A lysine projecting from a helix near the C-terminus was the most distinctive residue of the site examined on cobyrinic acid ac-diamide synthase from Archaeoglobi. The binder was a nanobody of 124 residues. All structures and effects reported here were computed rather than measured, with each effect resting on an assessment of a predicted interface.

Target sequence: MLKLAISGKGGVGKTTLAAMLAHLFVREGYSVTAIDCDSSINLPSALGVNEEVKPLAELREVIEQRVKGPFGTFRYNPKVDDIFEEYSVRNSDGVRVLVLGTIEKGGEGCFCPENAFLRAILRHAIFRDDVLILDMEAGIEHLGRGTAKGVDVLIAVVEPGTRAIETLKRIEKLAADIEINRIAVVVNKFLDTPKSRELLNTIKHPILGVIPYDQCFVQADMENIPPYEVCNLEPFEKIKENLLKFLGKQEDKKK

Starting nanobody: DVQLVESGGGLVQPGGSLRLSCAYSGSIFSFFSMDWYRQAPGKERELVAGIFGNSGTDADSTNYADSVKGRFTISRDSAKNTVYLQMNSLKPEDTAVYYCNADALTPGGSGDYWGQGTQVTVSS

This is the structural model for those sequences.
């Protein structure tokens, strides 16, 4: 199934995009797993999960038991199958939600049991037969090179402005480090101005769509309401359509 | 405002080759994709090949229908505002009207633009 990673500099609406896509896929009957890989932990509330989703990095006893090997050794690929049932929460639409928690940078050559556990979780999620959506920030590369191998696309969420190209360059480096081969872009808070048009013209990657500036997303966040319940879905339906086409998973019929 | 014009269709023998061209014009801010579709008589229109992004180089990402992989190549020459479909090892099953399609951002917003189509017939 589809394996998506969504990244962007903080405050650029990547979590809103993650929640909208998860909603659109589950509404079409897909099994969807959404993993919050951001230390800010915003994805559960955007999906309407108001109960605590315990960060997996904080499960100290579980981590030690799963990572500890015989004779004082460590397991670099611990078993984590049951974690998806035990420590996830399903929202009202049936989206499975997990929270990774804080990813430690670690020193050079340091073994970090939490990071070994989190890497195993991500690797397991990538190999499941679900639509997978990773809402992530910089720092996921600390789980190891190739951590996200098997993810179909990294979607970079950018805003119009002088830092958009800088953000894209950092995401290109991230994609290489975690071995995601394809990058696409969503431009958030788009206002149709000559400067915004210039930005669109300079982006080399496929632009899946633009999300207009809309106070609805701010109000949904303030009221702790999933944005798909109260805001316009059309820009995200277009983004989903283009995503499927980009990945070669579109239905062959066109009206 | 945006216009797509296909050319290069015709009659060809099985095993032969054709190159289709799609010249585009108009105010385009960015492309999501340029695509070739085809529609055989009595069948629904199907995607044949797509080229994605704005770089205008051979490094642009491409996708192909399984039925044409290894035989067809999509490419773009942005200096000439043209997308090509090189069709090799043609089979009678490739007989169809071939349509150029652009999914692009324009002054009027996000749009889906179509050419008029060009007929390809593979017959001895």

Residues were numbered sequentially along each chain, without an antibody numbering scheme. In the starting model, the target's lysine, Lys245, formed a salt bridge with the binder's Asp35 and hydrogen bonds with its Ser33 and Asn101. Nearby on the target lay Asn242 and Phe246 in the same helix, a loop from Pro206 to Gly209, and another helix bearing Arg197 and Leu200. Each variant carried one mutation in the best design so far.

## Phe52Tyr

The binder's Phe52, in CDR2, rested against the target's Pro206, Lys245 and Phe246. With Phe52Tyr, the modelled complex seemed more loosely bound. Tyrosine kept these contacts and hydrogen-bonded to the Lys245 backbone, but the binder's Asn63 lost its bond to that backbone, and its Ser61 lost one to the target's Arg182. The hydroxyl may have disturbed more than it added.

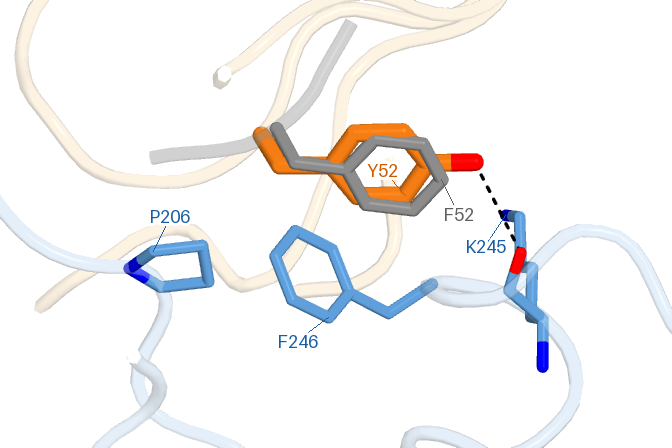
Phe52Tyr beside the target's Pro206, Lys245 and Phe246, with the old side chain in gray, the new one in orange and target residues in blue. Each close-up shows one of several predicted models, with close polar atoms joined by dashes; the text counts only contacts that most of the models share.

## Phe29Leu

In CDR1, Phe29 lay against the target's Arg197. The Phe29Leu variant, modelled in complex with the target, was seemingly a stronger binder. Leucine retained Arg197 and also reached the target's Phe190 and Leu200, suggesting that a smaller, flexible side chain settled more readily into this hydrophobic patch. The mutation was carried forward.

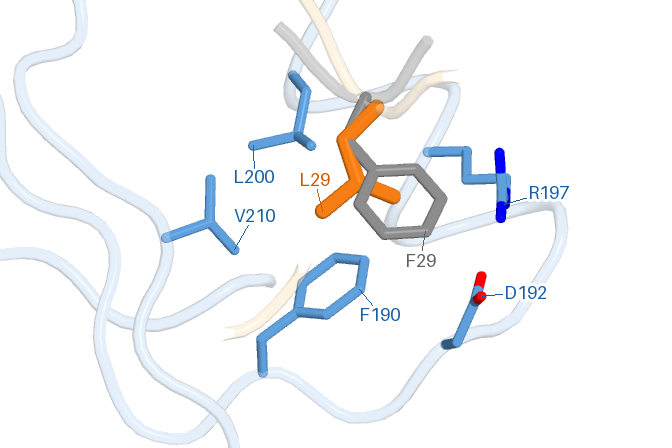
Phe29Leu near the target's Phe190, Arg197 and Leu200, with the old binder superimposed on the new pose.

## Asp103Leu

Asp103, in CDR3, had initially paired with the target's Lys238, but now only grazed Lys245. The Asp103Leu variant was expected to show binding on par with the best design so far, and was not adopted. Leucine leaned on the target's Asn242, which also gained hydrogen bonds from the binder's Ser33 and Phe32 backbone. The charge appeared dispensable, although burying a polar amide against leucine may have offset the gains.

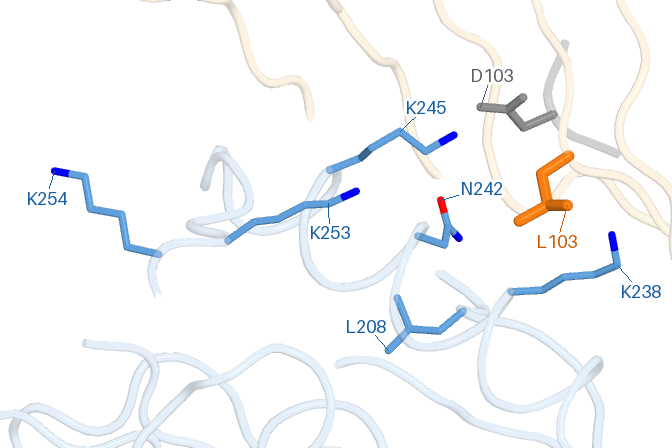
Asp103Leu with the target's Lys238, Asn242 and Lys245.

## Gly109Arg

Gly109, also in CDR3, made only glancing contact with the target's Val210 and Lys238. With Gly109Arg, the predicted complex seemed less tightly bound. Arginine found no stable partner, so the contacts offered little explanation.

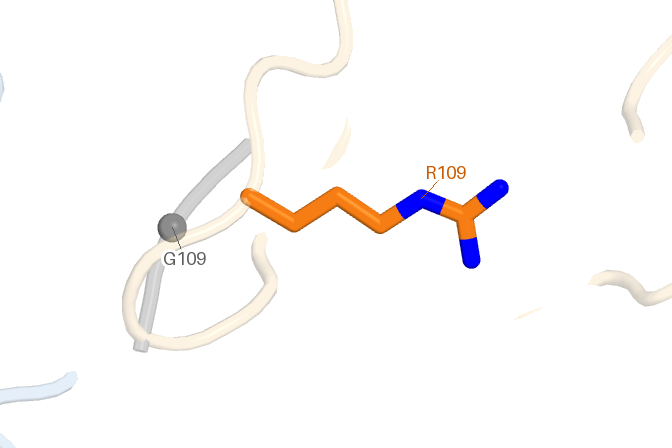
Gly109Arg, with the old binder superimposed on the new pose and no target residue near enough to draw.

## Gly109Thr

The same glycine, at the fringe of Val210 and Lys238, was next replaced by threonine. The modelled Gly109Thr variant was seemingly a weaker binder. Threonine likewise made no lasting contact. Since such different side chains both fared poorly, the loop may have needed the backbone freedom of glycine, which was retained.

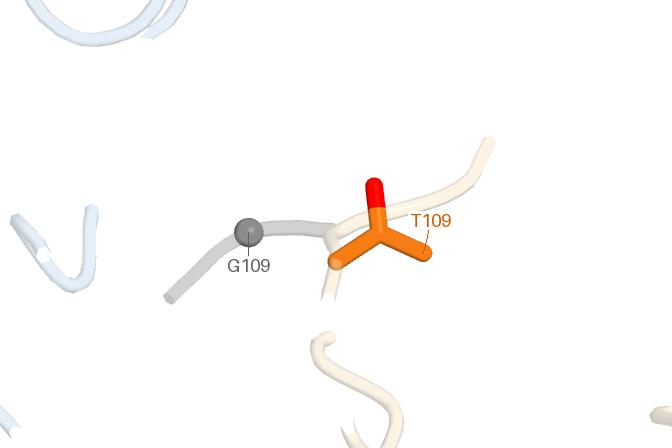
Gly109Thr, with the old binder overlaid on the new pose and no target residue within drawing range.

## Phe32Arg

Phe32, in CDR1, nestled among the target's Leu208, Asn242, Lys245 and Phe246. The Phe32Arg variant was predicted to bind far more weakly than the best design so far. No reliable binding arrangement emerged. A positive charge was probably ill suited to a partly hydrophobic surface beside a lysine.

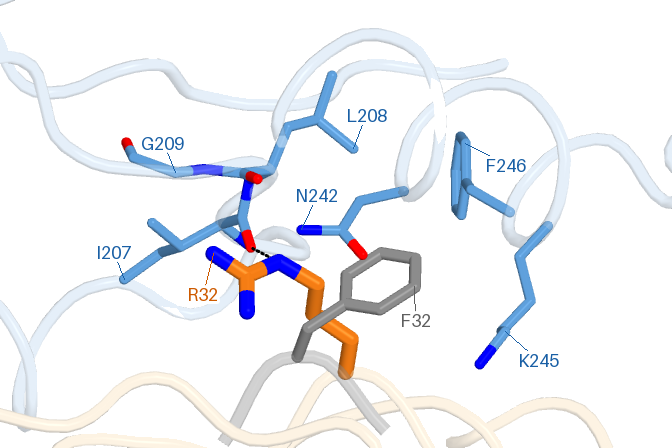
Phe32Arg with the target's Leu208, Asn242, Lys245 and Phe246.

## Phe52Asp

Aspartate was substituted for the Phe52 ring that covered the target's Pro206, Lys245 and Phe246. With Phe52Asp, the computed complex seemed much more loosely bound. The binder shifted, and its Asp52 and Asp35 both formed salt bridges with the target's Lys249. These apparently could not replace the nonpolar packing. Together with the tyrosine result, this suggested a preference for a wholly hydrophobic ring.

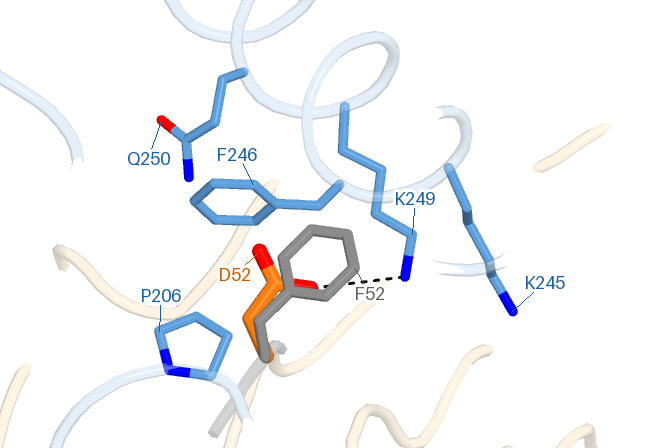
Phe52Asp with the target's Pro206, Lys245, Phe246 and Lys249.

## Asp103Asn

Asp103, still only brushing the target's Lys245, was changed to its neutral amide. In the model, the Asp103Asn variant was seemingly a stronger binder. Asparagine both touched and hydrogen-bonded to the target's Asn242. The binder's Ser33 also bonded to Asn242, while its Asp35 and Leu47 closed against Lys245. Leucine had reached Asn242 without benefit, so the direct hydrogen bond plausibly made the difference. Asn103 was carried forward with Leu29, and in this design Phe32 lay along the target's Ile207, Leu208, Gly209 and Val210.

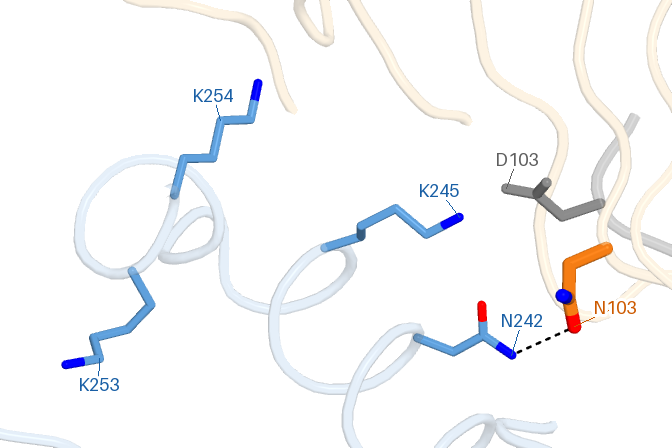
Asp103Asn beside the target's Asn242 and Lys245.

## Ser110Trp

Ser110, in CDR3, scarcely met the target's Val210 and Lys238. The Ser110Trp variant was expected to show weaker binding than the best design so far. Tryptophan spread over Ile207 to Val210 and Lys238, but the binder moved, and its Phe32 left most of that stretch for Asn242, Lys245 and Phe246. The two rings seemed to compete for one surface.

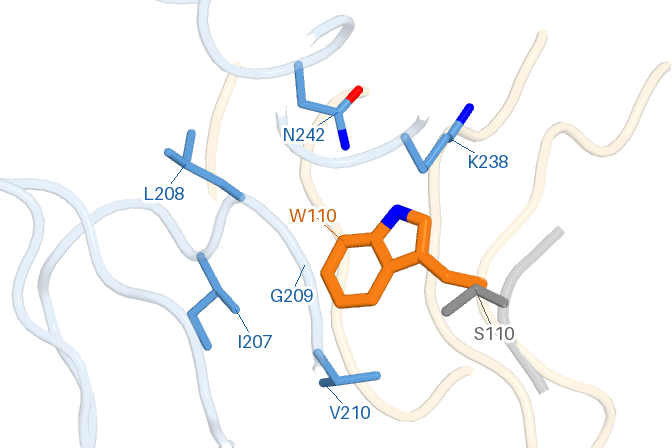
Ser110Trp with the target's Ile207 to Val210 and Lys238.

## Ser30Ala

Ser30, in CDR1, touched the target's Leu200. With Ser30Ala, the modelled complex seemed just as tightly bound, and serine was kept. Alanine preserved the contact, implying that the hydroxyl mattered little. The hydrogen bond between the binder's Ser33 and the target's Asn242 disappeared without evident cost.

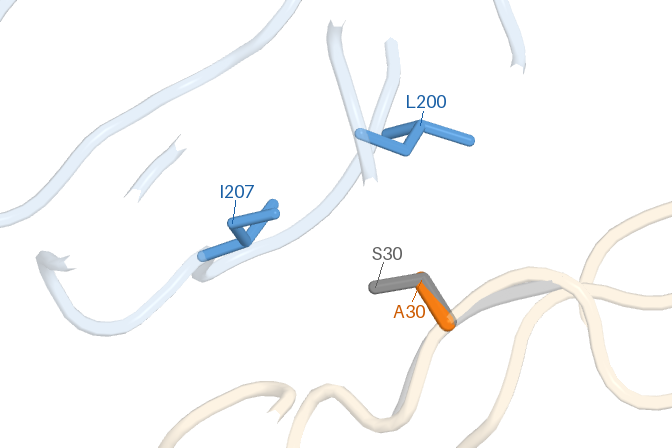
Ser30Ala beside the target's Leu200 and Ile207.

## Ser110Tyr

Tyrosine was then placed at Ser110, on the margin of the target's Val210 and Lys238. The modelled Ser110Tyr variant was seemingly a far weaker binder. Tyrosine contacted Leu208, Gly209 and Lys238 and hydrogen-bonded to the Ile207 backbone. Again the binder shifted and its Phe32 lost Ile207, Gly209 and Val210. Competition between rings fitted both variants, although the contacts did not explain why tyrosine cost more.

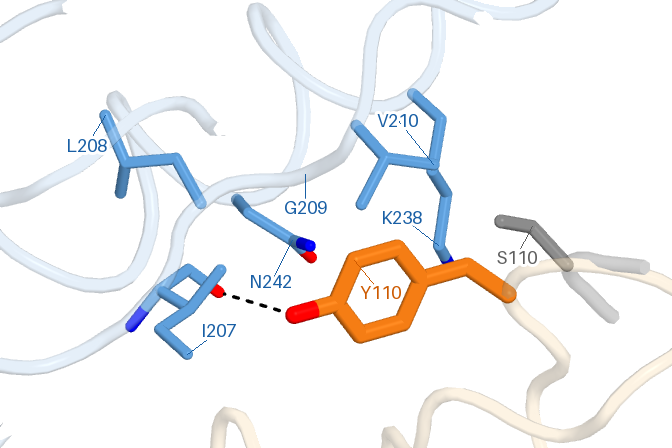
Ser110Tyr with the target's Ile207 to Val210 and Lys238.

## Ser33Asp

Ser33, in CDR1, hydrogen-bonded to the target's Asn242 and Lys245. The Ser33Asp variant was predicted to bind much more weakly than the best design so far. Aspartate traded those bonds for a salt bridge with Lys245, and the binder's Asp35 no longer packed against that lysine. A further carboxylate so near Asp35 may have been repelled, or costly to strip of water.

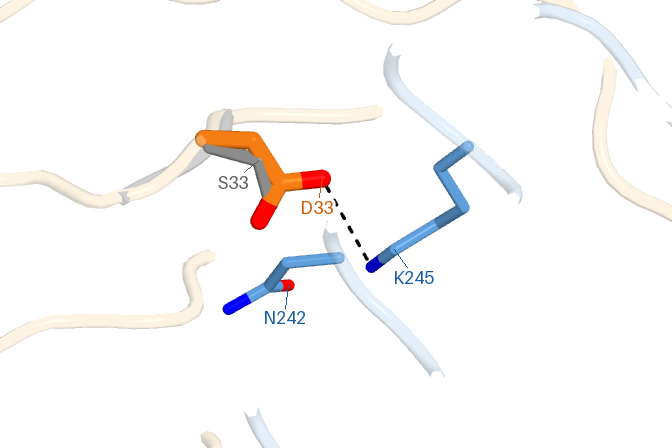
Ser33Asp beside the target's Asn242 and Lys245.

## Phe32Val

Phe32, spanning the target's Ile207 to Val210, was shortened to valine. With Phe32Val, the predicted complex seemed far more loosely bound. Valine reached only Leu208 and Asn242, while the binder's Ser33 lost its bond to Asn242 and its Asn103 lost packing there. Given the arginine result, this position probably required both bulk and hydrophobicity.

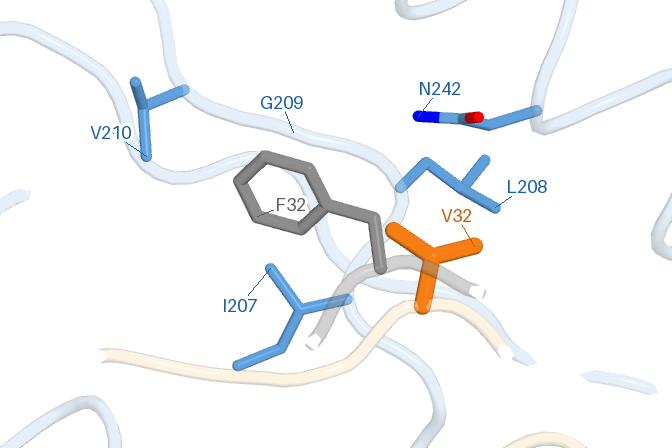
Phe32Val with the target's Ile207 to Val210 and Asn242.

## Phe31Leu

Phe31, in CDR1, only skimmed the target's Ile207. The Phe31Leu variant, as modelled, was seemingly a weaker binder. Leucine held no persistent contact, the binder's Ser30 lost the target's Leu200, and Phe32 slid off Gly209 and Val210. The original ring may have acted indirectly, by supporting the shape of CDR1.

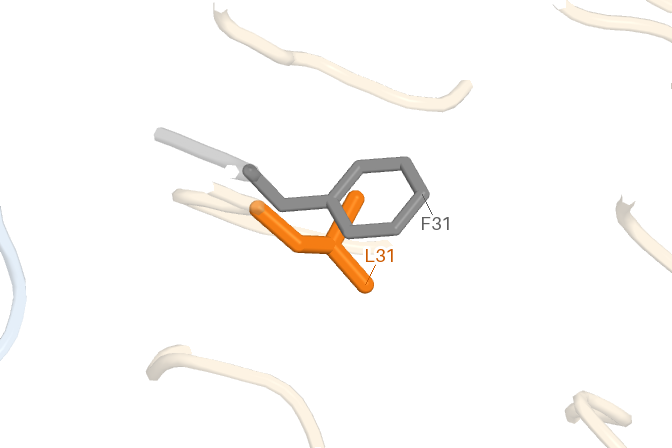
Phe31Leu, with no target residue close enough to be shown.

## Leu105Ile

Leu105, in CDR3, sat against the target's Phe190 and Val210. The Leu105Ile variant was expected to show weaker binding than the best design so far. Isoleucine additionally touched Leu200 and Ile207, but the binder shifted and its Phe32 again left Ile207, Gly209 and Val210. Branching nearer the backbone may have forced a poorer overall fit.

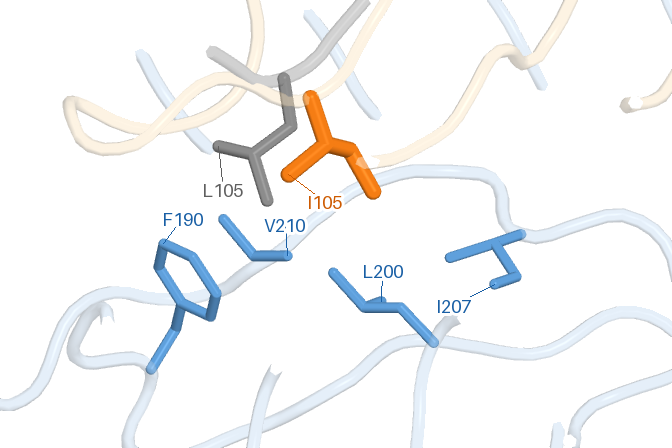
Leu105Ile among the target's Phe190, Leu200, Ile207 and Val210.

## The resulting design

The best design overall combined Phe29Leu and Asp103Asn. It was predicted to bind far better than the starting nanobody, and its interface was modelled with confidence.

Final nanobody: DVQLVESGGGLVQPGGSLRLSCAYSGSILSFFSMDWYRQAPGKERELVAGIFGNSGTDADSTNYADSVKGRFTISRDSAKNTVYLQMNSLKPEDTAVYYCNANALTPGGSGDYWGQGTQVTVSS

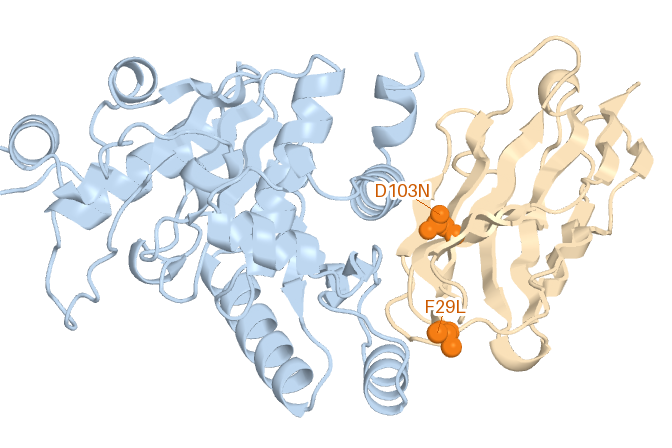
The final complex, with the target in pale blue, the binder in pale orange and the side chains that differ from the start as orange spheres.

The predictions favored an interface carried by two binder phenylalanines, Phe32 along the target's Ile207 to Val210 and Phe52 over its Pro206, Lys245 and Phe246. Leucine suited binder positions 29 and 105, near the target's Arg197 and Phe190 respectively. The target's Asn242 and Lys245 were best served by neutral hydrogen-bonding residues, the binder's Asn103 and Ser33, alongside the existing Asp35 salt bridge. Position 30 accepted serine or alanine, while Phe31 and Gly109 were best left alone despite their marginal contacts.

The predictions disfavored charge at binder positions 32, 33 and 52, a smaller side chain at 32, a hydroxyl on the ring at 52, isoleucine at 105 and large aromatics at 110. Added contacts did not pay when they came with Phe32 being drawn away from the target's Ile207 to Val210.